Interviewer: The target is an iron-sulfur cluster assembly accessory protein from Alphaproteobacteria. What chemical problem does its site pose?

Designer: It mixes exposed strand backbone, greasy side chains and charges of both signs. A binder has to cover the nonpolar parts without stranding polar groups that give up their water. The structures and outcomes here are all computed, so experiments might show something different.

Interviewer: The target sequence is MTHDFSLSSGAKKRISEILSEQNKDTAEKSGVRILVDSGGCNGFQYKFSVDTTNTAEDIIIEEDGAIVIIDKISLDLLKGSELQYEDELMGAHFKIKNPNAASSCGCGNSFSLADEE

The starting binder, our first baseline, is SREEYVERMKEVAAEVFEEFGLDAEEEEDFVEYLIEQFLENMKDYLPYHFPMDLFMSEFRHMLRKVLRLRQ

Predicted starting complex, target first:
């Protein structure tokens, strides 16, 4: 709640489904890690993975069976963002609505910061 | 590599088609079409954005949606 990063209903549902598939071989809970890294069309890009471990440097968001793991550095770049899931027939994907982004290449998985100069 | 992803996508397609009682080899052209469409729609989600298993989870999700509509 106080992390300033939210999950849409669709994202929570899809993440819980993904984690259910990944946890079939183990009793340990896993989570979807979101990382903001340098690269991509606009200088930053989002990376997604499934991770069963985390550190004290990670922020864990757990809502309705969906677990999202974000490190402190990535979370600073994601403040105010919402993780969404667009479940279209041929193009379902996670999308981050990031108010700090000035532009994206139309993919929604990379961005630039608007507040330069 | 892209070739590794395509090879795995063909394996995933075979698994999902079998779930629906279909044979991916008999539907090879359709499978190739779906692979191309997914890659086009996910081109900005390159392998380094998504690890192999998560990428294939989303591909399975798309395949199941498409095949449910064909029933």
């Amino acid at each position: 709640m106080t992390h300033d990063f939210s999950l849409s209903s669709g994202a929570k549902k899809r993440i819980s489904e993904i984690l259910s598939e990944q946890n079939k071989d183990t009793a340990e809970k896993s989570g979807v890690r979101i990382l903001v890294d340098s690269g991509g069309c606009n200088g930053f890009q989002y990376k997604f993975s499934v991770d069963t471990t985390n550190t004290a440097e990670d922020i864990i968001i757990e809502e309705d069976g969906a677990i999202v793991i974000i490190d402190k550095i990535s979370l600073d770049l994601l403040k105010g963002s919402e993780l969404q899931y667009e479940d279209e027939l041929m193009g379902a994907h996670f999308k981050i609505k990031n108010p700090n982004a000035a532009s994206s290449c139309g993919c929604g998985n990379s961005f630039s910061l608007a507040d330069e100069e | 590599s892209r070739e590794e992803y395509v090879e795995r996508m063909k394996e995933v397609a075979a698994e999902v088609f079998e779930e629906f009682g279909l044979d991916a080899e008999e539907e090879e052209d359709f499978v190739e079409y779906l692979i191309e469409q997914f890659l086009e729609n996910m081109k900005d989600y390159l392998p380094y954005h998504f690890p192999m298993d998560l990428f294939m989870s989303e591909f399975r999700h798309m395949l199941r949606k498409v095949l449910r509509l064909r029933q």

What happens with Tyr48Gln, His61Leu and Lys65Gln in the binder?

Designer: A large predicted loss, with no reliable pose. In the baseline, Tyr48 only grazes the target, but His61 and Lys65 on helix 3 form a hydrogen bond and a salt bridge, respectively, with target Asp87. Weakening both partners of that carboxylate may be the cost.

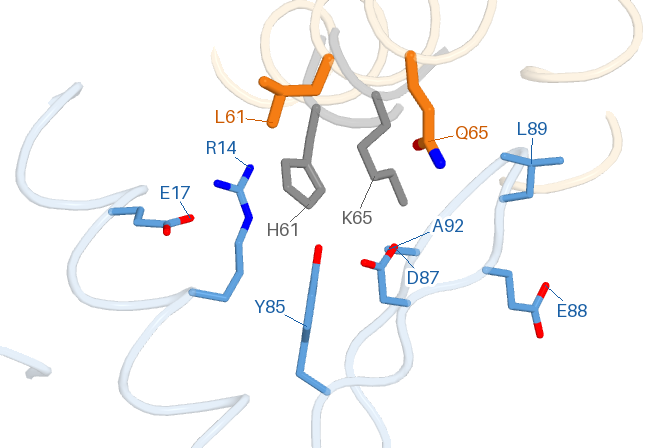
Lys65Gln and His61Leu near target Tyr85, Asp87 and Leu89, with old side chains gray, new ones orange and target residues blue. In every panel, a dashed line is a polar contact in that particular model; a bond that most other predictions lack is treated as absent in the text.

Interviewer: And Asp44Glu, His49Tyr, Ser57Lys and Lys65Phe?

Designer: The predicted loss is large, and the placement uncertain. The binder's Asp44 touches target Cys107, and its His49 pairs with the target strand. Lysine at 57 would bring positive charge near target Arg14, while phenylalanine at 65 cannot form a salt bridge. Any of these could contribute.

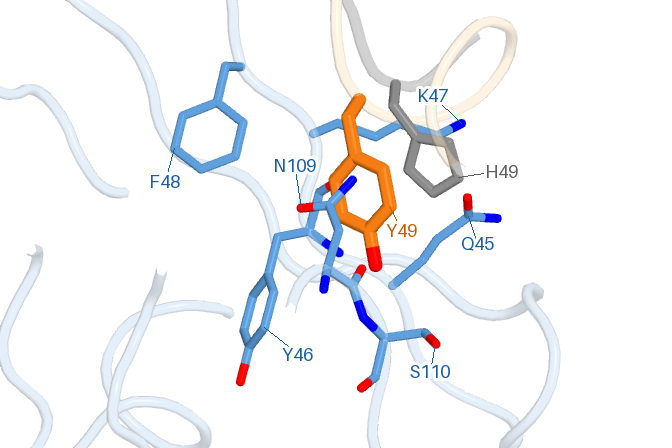
His49Tyr, laid onto the earlier design's pose, near target Gln45, Tyr46 and Phe48.

Interviewer: What about Asn41Gln with Arg64Glu?

Designer: Essentially no predicted change, so the baseline stays. Position 41 on helix 2 gives up its hydrogen bond to the backbone of target Met90, and position 64 its salt bridge to target Glu21. Both seem dispensable here.

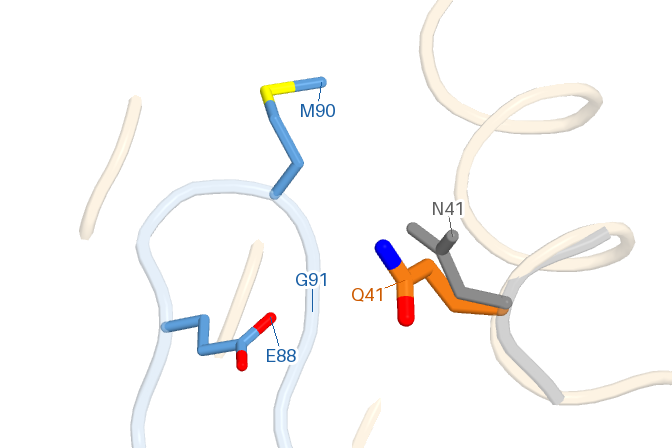
Asn41Gln beside target Glu88, Met90 and Gly91.

Interviewer: How do Glu58Leu and Arg64His fare?

Designer: They bring a large predicted loss and no dependable pose. The binder's Glu58 forms a salt bridge with target Arg14 and a hydrogen bond with target Tyr85, and leucine can make neither. Since Arg64 has just proved replaceable, I suspect position 58.

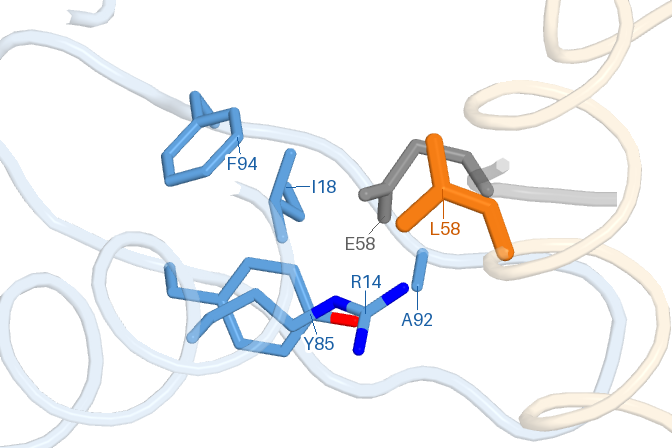
Glu58Leu among target Arg14, Ile18 and Tyr85.

Interviewer: Next, Gln37Arg, Met42Arg and Ser57Asp.

Designer: A large loss is predicted, with the binder's position unresolved. Its Gln37 rests on target Met90, and its Met42 hardly reaches the target. Its Ser57 hydrogen-bonds to target Arg14 and Glu21, so aspartate might be repelled by that glutamate, though the added arginines could also matter.

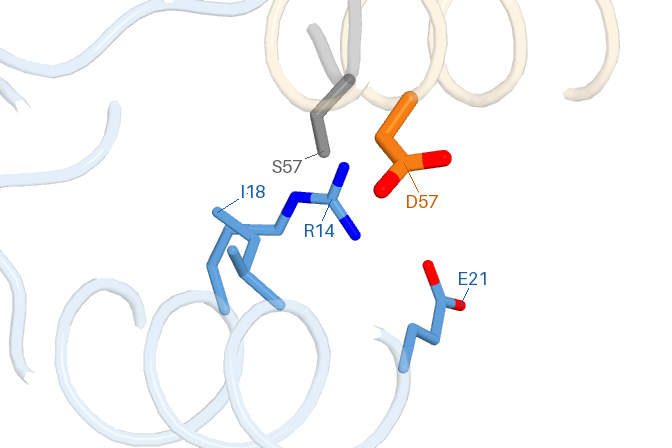
Ser57Asp near target Arg14, Ile18 and Glu21.

Interviewer: What comes of His49Glu, Pro51Asp, Ser57Ala and His61Tyr?

Designer: A predicted gain, and this variant becomes the baseline. The pose shifts. The binder's Glu49 pairs its backbone with target Tyr46 and Phe48. Asp51, which has the amide hydrogen that proline lacks, adds backbone pairing with target Phe48 and a hydrogen bond to target Val50.

On helix 3, Ala57 trades serine's side-chain hydrogen bonds for packing on target Ile18. Tyr61 retains the bond to target Asp87 and also reaches Ala92. No single substitution can take the credit.

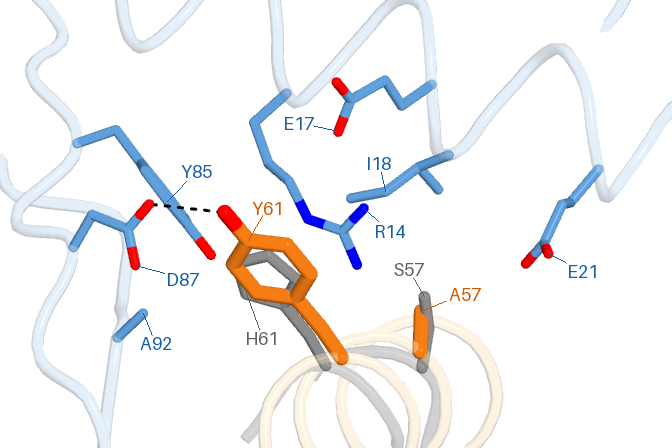
His61Tyr and Ser57Ala with target Arg14, Ile18, Glu21, Tyr85 and Asp87.

Interviewer: Suppose two are reversed, with Glu49His and Ala57Ser?

Designer: The prediction holds level, and the baseline stands. The binder's His49 keeps the backbone pairing and bonds to target Gln45, while its Ser57 regains its bonds to target Arg14 and Glu21. That suggests the earlier gain owes more to Asp51, Tyr61 or both.

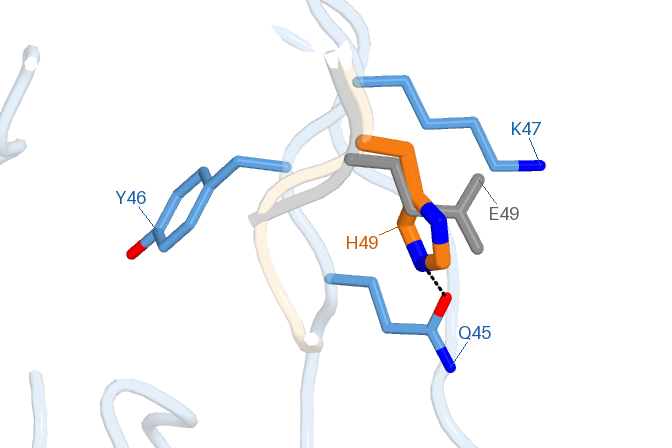
Glu49His beside target Gln45, Tyr46 and Lys47.

Interviewer: And Pro47Glu with Phe50Tyr?

Designer: This pair gives a predicted gain and is carried forward. The binder's Pro47, in the loop before its strand, scarcely meets the target, whereas Glu47 uses its backbone to bond with target Gln45 and Tyr46. Tyr50 stays against target Phe48 and adds a hydrogen bond to the backbone of target Phe94. Either could help by satisfying exposed backbone groups.

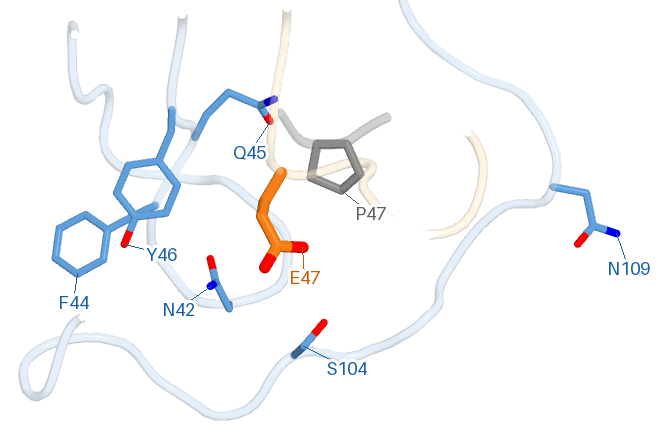
Pro47Glu near target Phe44, Gln45 and Tyr46.

Interviewer: What do Glu47Ile and Lys65Arg do?

Designer: They leave the prediction about the same and are not kept. Ile47 loses the bond to target Gln45, still pairs with target Tyr46, and packs against target Asn109, Ser110 and Phe111. Arg65 reproduces lysine's contacts, including the salt bridge to target Asp87. Backbone pairing at 47 and charge at 65 may matter more than the exact side chains.

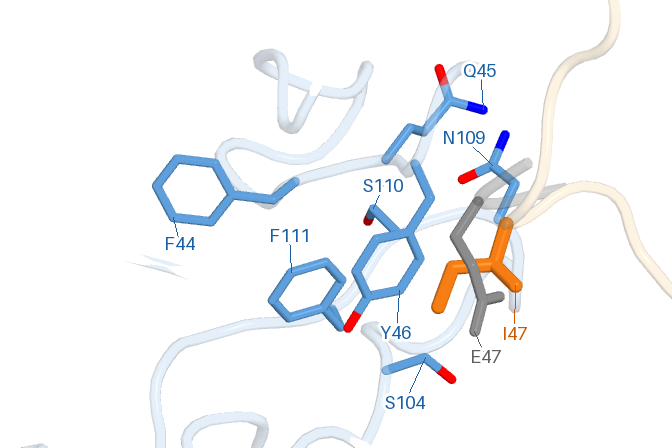
Glu47Ile with target Tyr46, Asn109, Ser110 and Phe111.

Interviewer: Then Met42Trp, Lys43Thr, Tyr45Leu and Lys65Leu?

Designer: Together they cause a predicted loss. Binder positions 42 and 43 lose their touch on target Phe111 and Ser110, while Leu45 still meets target His93. Leu65 keeps packing on target Leu89 but forfeits the Asp87 salt bridge and a hydrogen bond to the Glu88 backbone. Packing alone is probably a poor replacement.

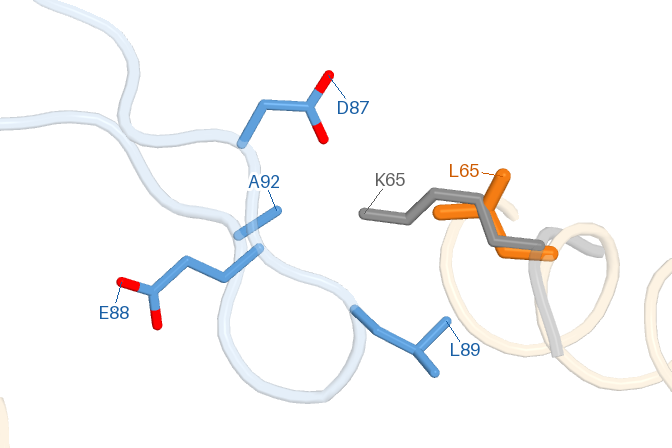
Lys65Leu beside target Asp87, Glu88 and Leu89.

Interviewer: How about Lys43His, Glu58Ile, Tyr61Met and Lys65Met?

Designer: The result is a large predicted loss, without a trustworthy pose. Besides altering the contact with target Ser110, this makes three polar positions on helix 3 nonpolar. Target Arg14, Tyr85 and Asp87 would all lose partners, a plausible cause.

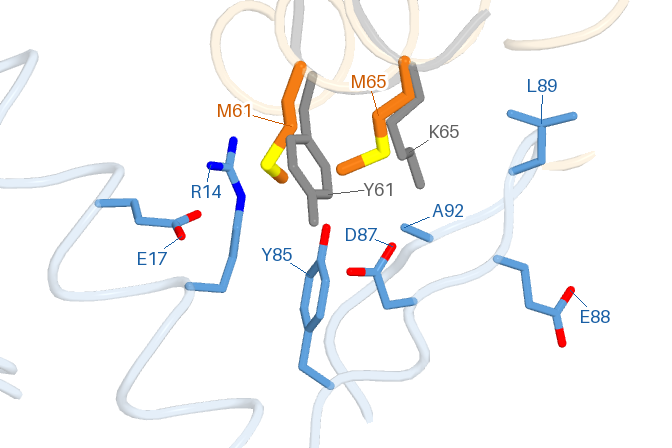
Tyr61Met and Lys65Met, laid onto the earlier design's pose, near target Arg14, Tyr85 and Asp87.

Interviewer: And Asp44Lys with Met62Leu?

Designer: A gain is predicted, making this the baseline. Binder position 44 has no lasting contact before or after, and Leu62 sits on target Met90 as methionine does. The binder's Lys65 picks up a hydrogen bond to the backbone of target Leu89. Leucine may seat the helix better, but the contacts explain little.

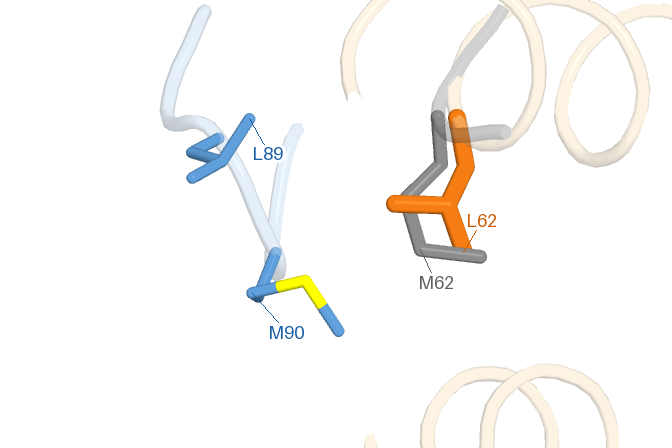
Met62Leu beside target Leu89 and Met90.

Interviewer: What follows from Tyr48Phe, Glu49Gln, Tyr61Phe and Leu62Val?

Designer: A large predicted loss, with a shifted pose. The binder's Tyr48 lies against target Tyr46, Phe48, Lys95 and Ile96, and hydrogen-bonds to the Ile96 backbone. Phenylalanine keeps none of that. Phe61 loses the bond to target Asp87, and binder positions 47 and 49 both stop pairing with target Tyr46, although Val62 still touches target Met90. The missing hydroxyls are reasonable suspects, but neither is tested alone.

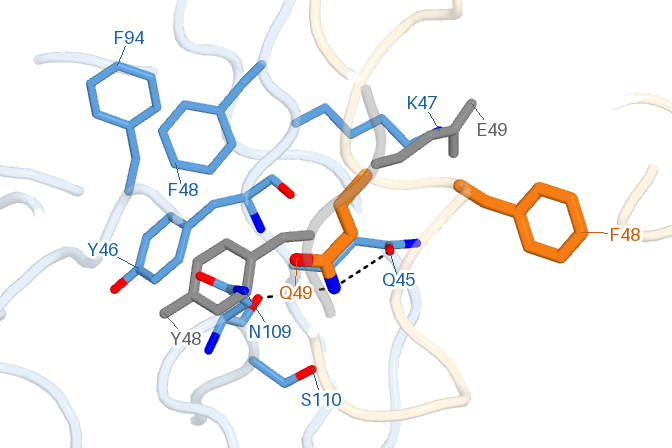
Glu49Gln and Tyr48Phe near target Tyr46, Phe48 and Asn109.

Interviewer: And Glu49Asp, Ala57Thr, Leu62Val and Arg64Glu?

Designer: These amount to a predicted loss. Asp49 and Val62 preserve their positions' contacts, and Glu64 drops the salt bridge to target Glu21, which is tolerated earlier. Thr57 loses the backbone bond to target Arg14, and binder positions 51, 53 and 54 lose contact with target Val50. Branched threonine or valine might disturb how the helix sits.

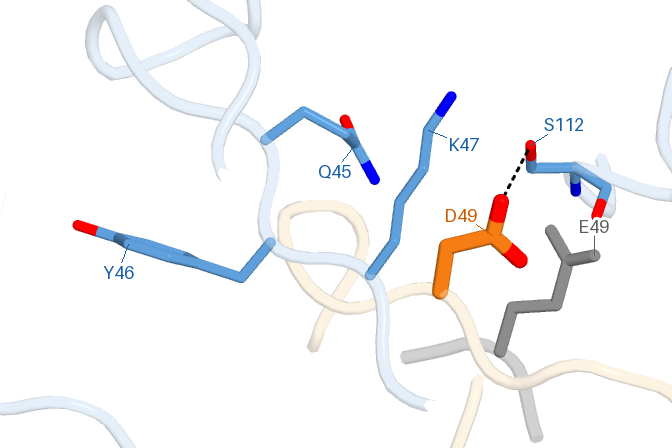
Glu49Asp beside target Gln45, Tyr46 and Lys47.

Interviewer: What about Leu34Ile and Lys65Asp?

Designer: The predicted loss is large. Ile34, on helix 2, gives up only a faint touch on target Met90. Asp65 puts negative charge beside target Asp87 and loses the bonds to the target's Glu88 and Leu89 backbone, while the binder's Leu69 leaves target Leu89. Swapping attraction for repulsion is the likely explanation.

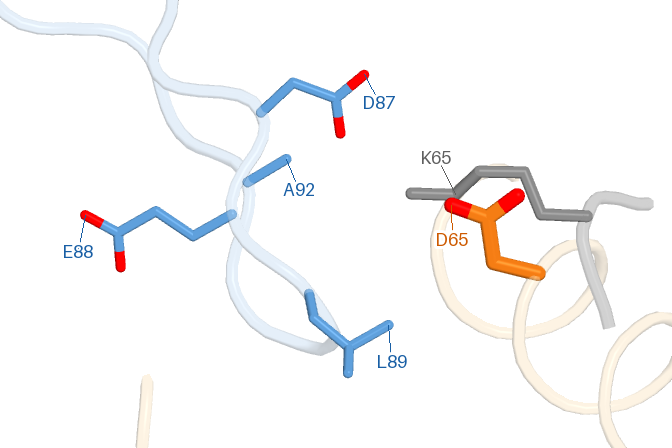
Lys65Asp near target Asp87, Glu88 and Leu89.

Interviewer: How do Ser1Gly, Asp23Ser and Asp53Ala turn out?

Designer: They yield a predicted gain and join the baseline. Binder positions 1 and 23 make no stable target contact either way, and position 53 packs on target Val50 in both. Alanine may suit that nonpolar neighbour and the start of helix 3 better, but the contacts do not account for the gain.

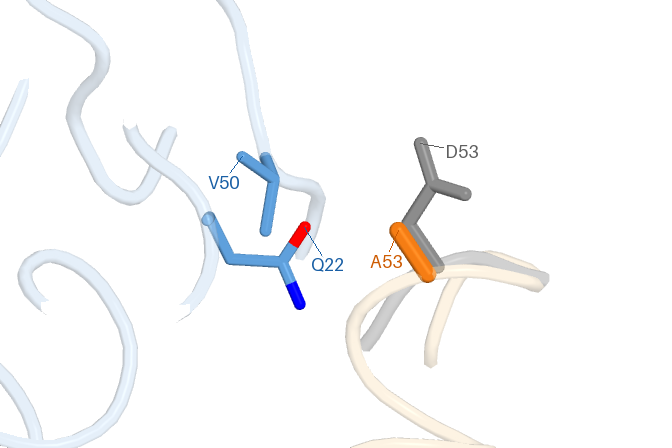
Asp53Ala near target Gln22 and Val50.

Interviewer: And Glu4Ala with Leu46Pro?

Designer: No appreciable change is predicted, so neither is kept. Position 4 on helix 1 stays out of contact. Pro46 retains the backbone bond to target Gln45, presumably through its carbonyl, which proline leaves available.

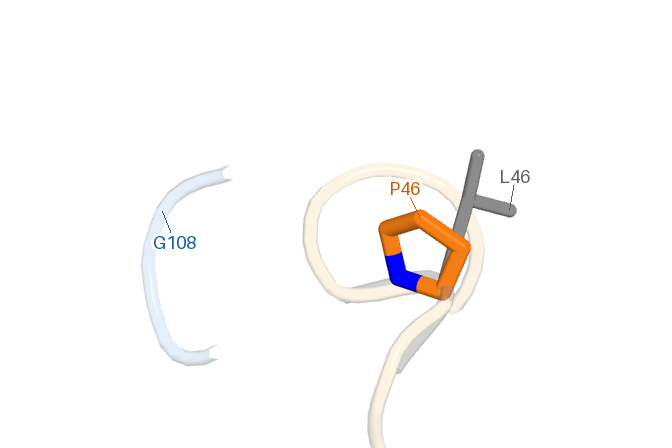
Leu46Pro near target Gly108.

Interviewer: Which design is best overall?

Designer: The baseline completed by Ser1Gly, Asp23Ser and Asp53Ala. It shows a large predicted gain over the start, with a confidently modelled interface.

Its sequence is GREEYVERMKEVAAEVFEEFGLSAEEEEDFVEYLIEQFLENMKKYLEYEYDMALFMAEFRYLLRKVLRLRQ

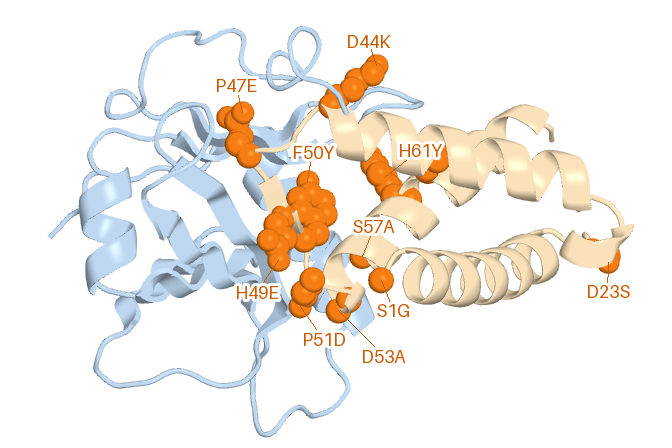
The whole final complex, target pale blue and binder pale orange, with side chains that differ from the start as orange spheres.

Interviewer: So what does this target want from a binder?

Designer: The predictions favor two gripping surfaces, though grouped substitutions leave individual roles inferred. One is backbone pairing from binder positions 47, 49 and 51 to target Tyr46 and Phase-matched Phe48, without proline at 47 or 51. Tyrosines at binder positions 48 and 50 add ring packing and hydrogen bonds to the target's Ile96 and Phe94 backbone.

The other is helix 3. It does best with alanine or serine at 57, glutamate at 58 for target Arg14 and Tyr85, and tyrosine at 61 with lysine or arginine at 65 for target Asp87. Leucines at binder positions 54, 62 and 69 cover target Ile18, Met90 and Leu89, respectively.

The predictions argue against larger or charged residues at 57, purely nonpolar ones at 58, 61 or 65, and especially an acid at 65.